User: Which surface does this 79-residue minibinder cover on the C-type lectin domain of putative C-type lectin protein A7, from Alcelaphine herpesvirus 1?

Target: GQKACYYVPPKTYSFQNCFFACKNISKCFYLYTPQNITDPFFDHTLRDQDIWIGTFFKKLNAALSTIDNNFDYTAWDELSVYCAYLTRRSRSTVYFTDCTTSKLCLCG

Starting binder: MRVEGYFIDYKGNKFLIVIDEREIAAVRVDSVEAAEVIFESSPALRRMYREVKHISEERNEEKEKLLERFLEELGIELP

This is the structural model for those sequences.
Amino acid sequence: GQKACYYVPPKTYSFQNCFFACKNISKCFYLYTPQNITDPFFDHTLRDQDIWIGTFFKKLNAALSTIDNNFDYTAWDELSVYCAYLTRRSRSTVYFTDCTTSKLCLCG
Amino acid sequence: MRVEGYFIDYKGNKFLIVIDEREIAAVRVDSVEAAEVIFESSPALRRMYREVKHISEERNEEKEKLLERFLEELGIELP
């Protein structure tokens, strides 16, 4: 079985505040990226709340995608950032959404 | 379309960074193998990861700066 090193604080937080909440529990705890997203642990945790995990992603807008093969770091501020979460509605899928919404924190 | 992979250790935190001309993804994981679940389970990132041919583990200042900008935007300070 998987080692039980996870902790989920009882409150919900933004993605950023999940990092702080996890570190307040332990200096070694960070927002964790689980190896098994279908772990039955999540069946009990995700009853009516989604949970942030330690993954994030930044998407270039479509206009920048037409620039020939060169990544243009000068357009960085125009990019949107998205953060990863798990949800009961689809336990086999990782979704991304606006990082400021409130969700549980998966600390580990 | 070219997809580049970088597995870097930044301030004691390991990240797999995957980049093409449209998107940049960063996954905080202890190994490349651990990241696969996240990429394969995400419709948004699946195509990108499947096109990665090589993952560099060499130090890369440019990609470290990119990760710093990600973290600053998210308001996260690593120790």
């Amino acid at each position: 079985g998987q080692k039980a090193c996870y902790y989920v604080p009882p409150k919900t937080y933004s993605f950023q505040n999940c990092f702080f909440a996890c570190k307040n529990i332990s200096k070694c705890f960070y927002l964790y990226t689980p190896q098994n997203i279908t772990d039955p642990f999540f069946d009990h945790t995700l009853r009516d709340q989604d949970i942030w995990i330690g993954t994030f992603f930044k998407k270039l807008n479509a206009a920048l995608s037409t620039i020939d093969n060169n990544f243009d770091y000068t357009a960085w501020d125009e990019l949107s950032v998205y953060c990863a979460y798990l949800t009961r509605r689809s336990r086999s899928t990782v979704y991304f959404t606006d990082c400021t919404t409130s969700k549980l924190c998966l600390c580990g | 379309m070219r997809v580049e992979g970088y597995f870097i250790d930044y301030k004691g935190n390991k990240f797999l960074i995957v980049i093409d001309e449209r998107e940049i993804a960063a996954v905080r994981v202890d190994s490349v193998e651990a990241a696969e679940v996240i990429f394969e389970s995400s419709p948004a990132l699946r195509r990108m990861y499947r096109e990665v041919k090589h993952i560099s583990e060499e130090r890369n200042e440019e990609k470290e700066k990119l990760l710093e900008r990600f973290l600053e935007e998210l308001g996260i300070e690593l120790p």

Expert: It covers an aromatic-rich surface around the target strand carrying Phe56, Phe57 and Lys58. The binder's third strand pairs with that strand, and its first and third helices pack nearby. All structures and binding changes here are computed from modelled interfaces, not measured.

User: What does Arg22→Tyr do? This binder loop arginine touches target Ser65 and shares a backbone hydrogen bond with target Leu60.

Expert: The variant ranks about the same, so the starting binder remains the working design. Tyrosine loses the Ser65 contact but keeps the backbone bond, which probably matters more.

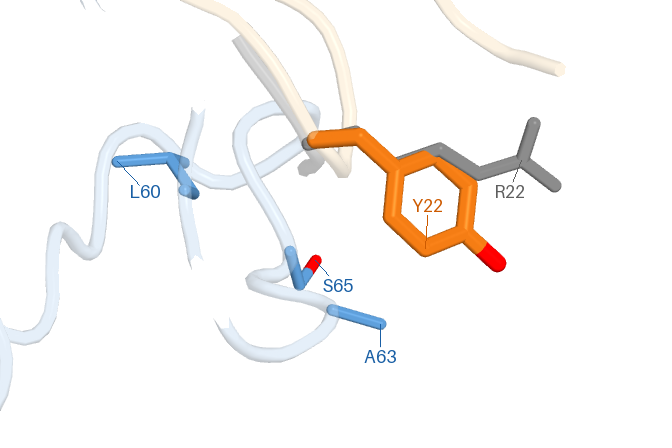
Arg22→Tyr, with the old side chain gray, the new one orange, and target Leu60, Ala63 and Ser65 blue. The close-ups each come from a single predicted structure, whose polar contacts are dashed; some don't hold up in repeat predictions, and the text doesn't count them.

User: What about Val27→Leu with Ser41→Thr? The third-strand valine grazes target Thr33, Gly54 and Thr55, while the first-helix serine bonds backbone to backbone with target Val94.

Expert: Predicted affinity hardly moves, and neither is kept. Leucine rests against target Thr55, and threonine adds target Ile37 while retaining the bond, but these contacts bring no evident benefit.

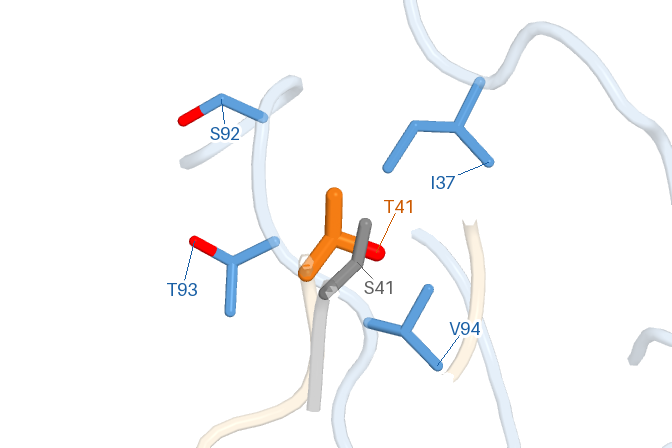
Ser41→Thr with target Ile37, Thr93 and Val94.

User: And Ala34→Ser with Ile76→Gly? The first-helix alanine contacts target Gln35, and the isoleucine, in the binder's tail, lies against target Phe15 and Phe19.

Expert: The pair is predicted to be severely damaging and is dropped. No reliable binding arrangement emerges. Glycine may strip away hydrophobic packing and loosen the tail, though this variant cannot separate the mutations.

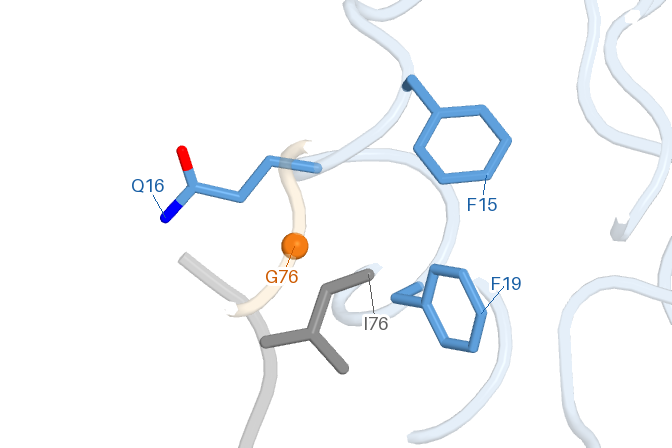
Ile76→Gly, overlaid on the earlier design's pose, with target Phe15, Gln16 and Phe19.

User: How does Arg22→Trp fare with Gly75→His? The arginine meets target Leu60 and Ser65, and the tail glycine's backbone hydrogen-bonds to target Gln16.

Expert: The ranking is essentially unchanged, so the working design stays. Tryptophan preserves the Leu60 backbone bond, while histidine only brushes Gln16. Position 22 seems fairly indifferent among these large side chains.

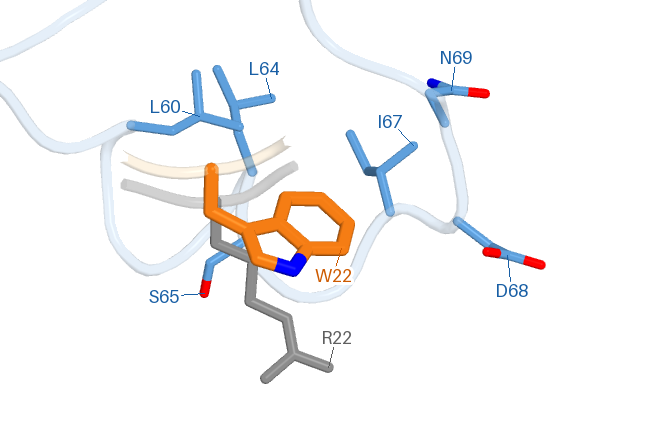
Arg22→Trp with target Leu60, Leu64 and Ser65.

User: Suppose Arg22→Tyr comes with Arg28→Phe? Binder Arg28, on the third strand, touches target Tyr30, and its backbone bonds to target Thr33 and Gly54.

Expert: This is computed to be favorable, and both mutations enter the working design. The backbone bonds persist at both positions, and phenylalanine nestles among target Phe19, Tyr30, Gly54 and Phe56. Since Arg22→Tyr alone is neutral, the phenylalanine probably supplies the gain, its ring suiting this aromatic patch better than a charged group.

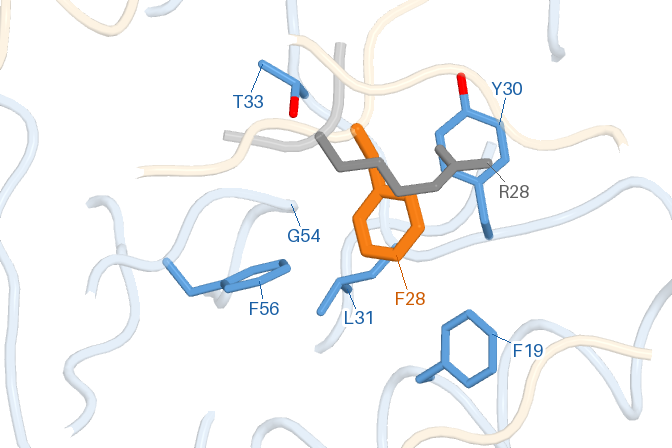
Arg28→Phe with target Phe19, Tyr30, Gly54 and Phe56.

User: From there, what about Tyr22→Arg with Phe28→Pro? The tyrosine holds the backbone bond to target Leu60, and the phenylalanine occupies that patch.

Expert: Predicted affinity falls, and the variant is set aside. Arginine keeps the Leu60 bond, but proline touches only target Gly54 and loses both backbone bonds. Proline has neither an aromatic ring nor an amide hydrogen for strand pairing, making it the likelier cause.

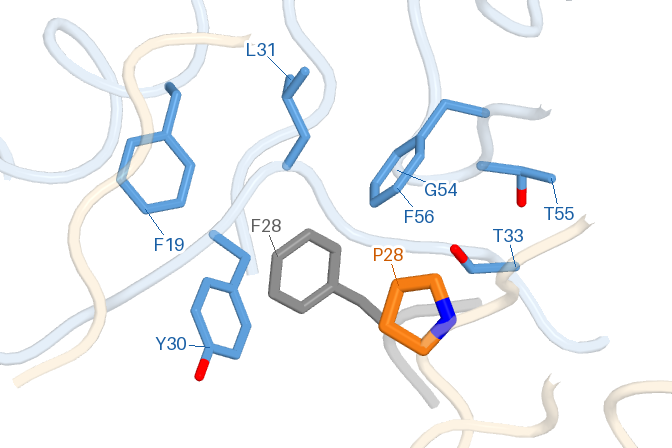
Phe28→Pro with target Phe19, Tyr30, Thr33 and Gly54.

User: And Phe28→Pro alone, replacing the same ring while binder Tyr22 stays?

Expert: It also ranks lower, so the binder keeps Phe28. Proline retains the bond to target Thr33 here, but the aromatic contacts and the bond to target Gly54 are again missing. Those shared losses plausibly explain both results.

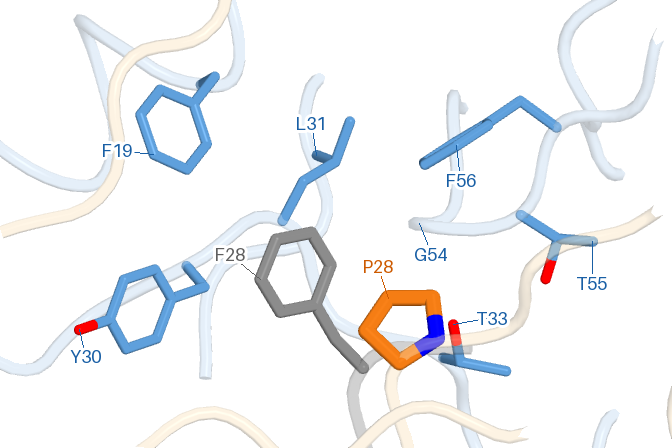
Phe28→Pro with target Tyr30, Thr33, Gly54 and Phe56.

User: What happens with Glu21→Met and Glu77→Ile? Both sit in binder loops, the first skimming target Leu60, the second target Phe19 and Phe20.

Expert: They are predicted to be tolerated, without gain, and are not adopted. Methionine lightly touches target Ala62, Leu64 and Ser65, and isoleucine grazes Phe19. Both seem too peripheral to bury much hydrophobic surface.

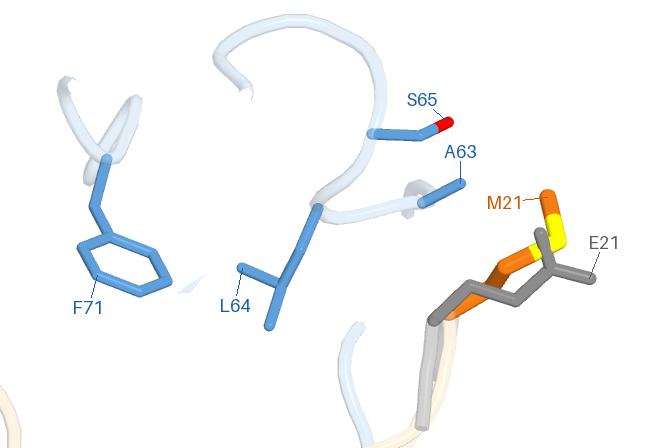
Glu21→Met with target Ala63, Leu64 and Ser65.

User: How about Ala26→Val with Phe70→Met? The third-strand alanine contacts target Phe56 and pairs with its backbone. The third-helix phenylalanine touches target Phe56, Phe57, Lys58 and Val81.

Expert: The pair is expected to enhance affinity and is carried forward. Valine keeps alanine's interactions, while methionine lies against target Phe56, Lys58 and Trp76. A fuller strand residue and a more flexible helix residue may fit better around Phe56, but neither can be credited separately.

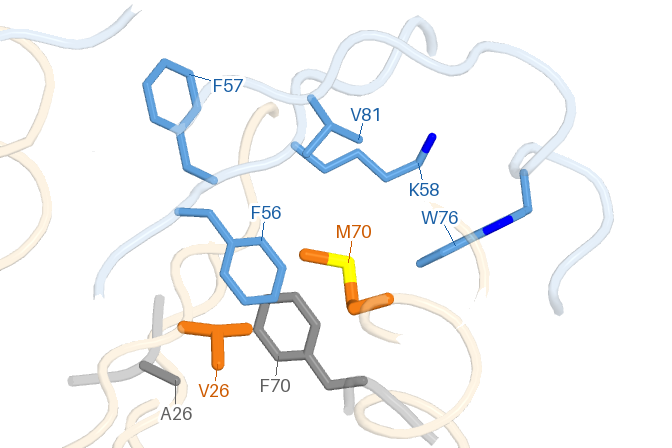
Phe70→Met and Ala26→Val with target Phe56, Lys58 and Trp76.

User: What of Leu66→Tyr with Glu77→Phe? The third-helix leucine contacts target Phe71, Tyr73 and Trp76, and the glutamate just reaches target Phe19 and Phe20.

Expert: The variant ranks level with the working design and is not kept. Tyrosine retains Trp76, touches target Leu64 and hydrogen-bonds to target Asp68, apparently trading old contacts for comparable ones. Phenylalanine only skims Phe19.

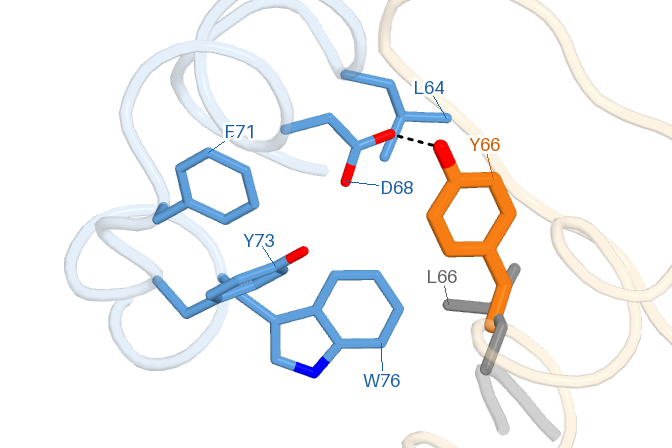
Leu66→Tyr with target Leu64, Asp68, Phe71, Tyr73 and Trp76.

User: And Leu78→Phe, where the tail leucine rests on target Phe19?

Expert: Predicted affinity holds steady, so leucine stays. Phenylalanine meets the same target ring, suggesting that either hydrophobic side chain serves.

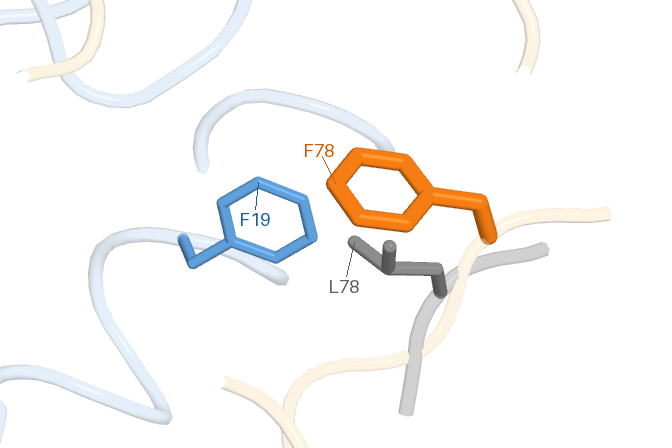
Leu78→Phe with target Phe19.

User: What does Glu23→Ile do? This third-strand glutamate lies against target Phe57.

Expert: It is predicted to be advantageous and joins the working design. Isoleucine touches the same residue, so new partners do not explain the gain. A likely reason is that a nonpolar, beta-branched side chain suits both the aromatic neighbor and the strand conformation better than glutamate.

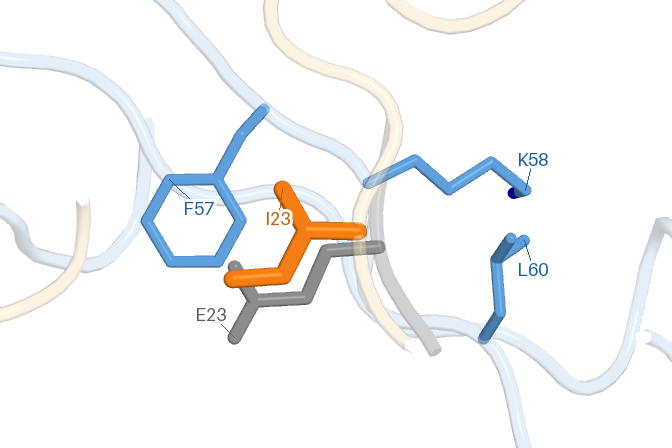
Glu23→Ile with target Phe57, Lys58 and Leu60.

User: How does Asn13→Ser fare with Val26→Lys? The second-strand asparagine hydrogen-bonds to target Lys23, and the valine sits against target Phe56, paired with its backbone.

Expert: Predicted affinity falls sharply, and both are discarded. Serine makes no lasting target contact. Lysine keeps valine's interactions, but binder Phe28 loses target Leu31 and Phe56. A charge in this hydrophobic cluster may be costly, though the lost hydrogen bond could contribute too.

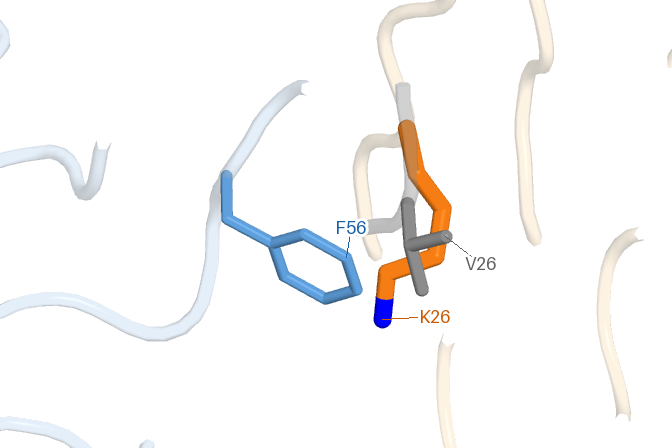
Val26→Lys with target Phe56.

User: What about Leu45→Met with Glu73→Arg? The loop leucine contacts target Phe57 and Phe96. The third-helix glutamate forms a salt bridge with target Lys58, hydrogen-bonds to target Trp76, touches target Val81 and lies near target Asp77.

Expert: This is computed to be unfavorable, so the working design stands. Methionine keeps leucine's partners and adds target Thr55. Arginine bonds to the Asp77 backbone but puts a positive charge beside Lys58. Replacing attraction with repulsion is a plausible cause, although its effect is not isolated.

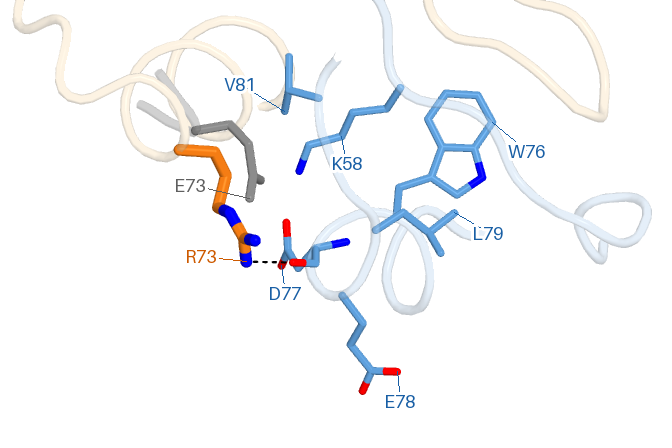
Glu73→Arg with target Lys58, Trp76, Asp77 and Val81.

User: And Ala34→Ser by itself, at the first-helix contact with target Gln35?

Expert: It ranks about the same and is not adopted. Serine keeps the contact and adds a hydrogen bond to Gln35. This tolerance points to Ile76→Gly as the source of the earlier large loss, though the surrounding design has since changed.

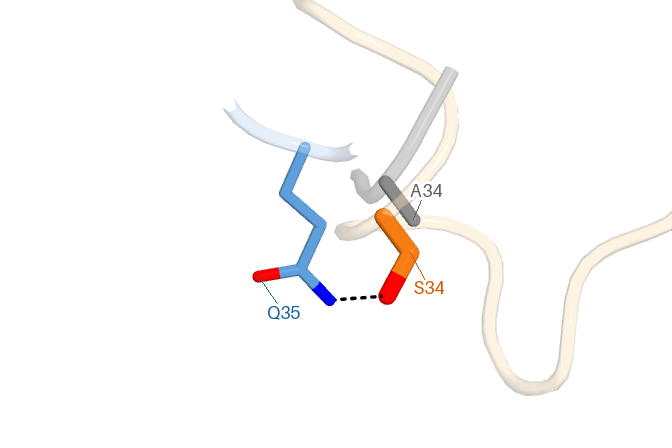
Ala34→Ser with target Gln35.

User: What happens with Asp30→Trp and Leu45→Val? The loop aspartate hydrogen-bonds to target Tyr30, and the leucine spans target Phe57 and Phe96.

Expert: They are expected to reduce affinity greatly and are dropped. The complex cannot be modelled with confidence, so new contacts are unknown. Tryptophan might crowd the interface, valine might be too short to reach both rings, or both.

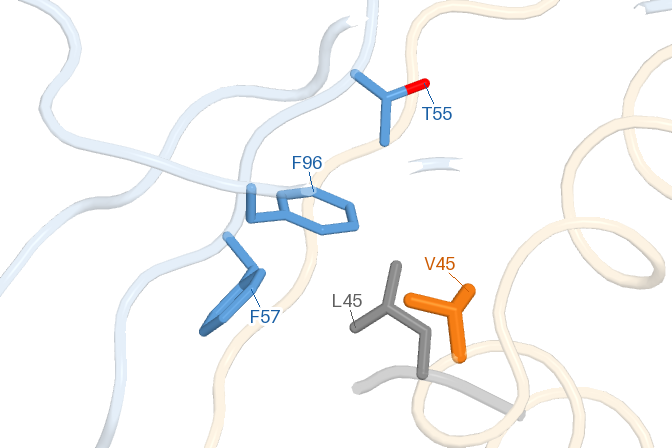
Leu45→Val, overlaid on the earlier design's pose, with target Thr55, Phe57 and Phe96.

User: Which design ranks highest overall?

Expert: The one carrying Arg22→Tyr, Glu23→Ile, Ala26→Val, Arg28→Phe and Phe70→Met. It ranks far above the start, and its interface is predicted with confidence.

Final binder: MRVEGYFIDYKGNKFLIVIDEYIIAVVFVDSVEAAEVIFESSPALRRMYREVKHISEERNEEKEKLLERMLEELGIELP

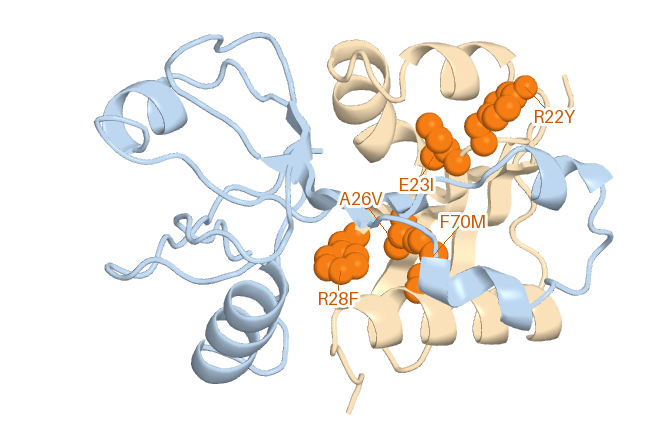
The final complex, with the target pale blue, the binder pale orange, and side chains that differ from the start as orange spheres.

User: What does this target want from a binder?

Expert: The predictions favor backbone pairing from binder positions 22, 24, 26 and 28 to target Leu60, Lys58, Phe56 and Gly54, surrounded by nonpolar packing. On the binder, that means an aromatic ring at 28, isoleucine at 23, and valine at 26 together with methionine at 70. They also support keeping binder Leu45 against target Phe57 and Phe96, binder Ile76 against target Phe15 and Phe19, and binder Glu73 opposite target Lys58.

Binder positions 21, 22, 77 and 78 accept the replacements tried without clear benefit. The predictions argue against proline at 28 and, less certainly because they come from paired mutations, against positive charge at 26 or 73, glycine at 76, and tryptophan at 30 combined with valine at 45.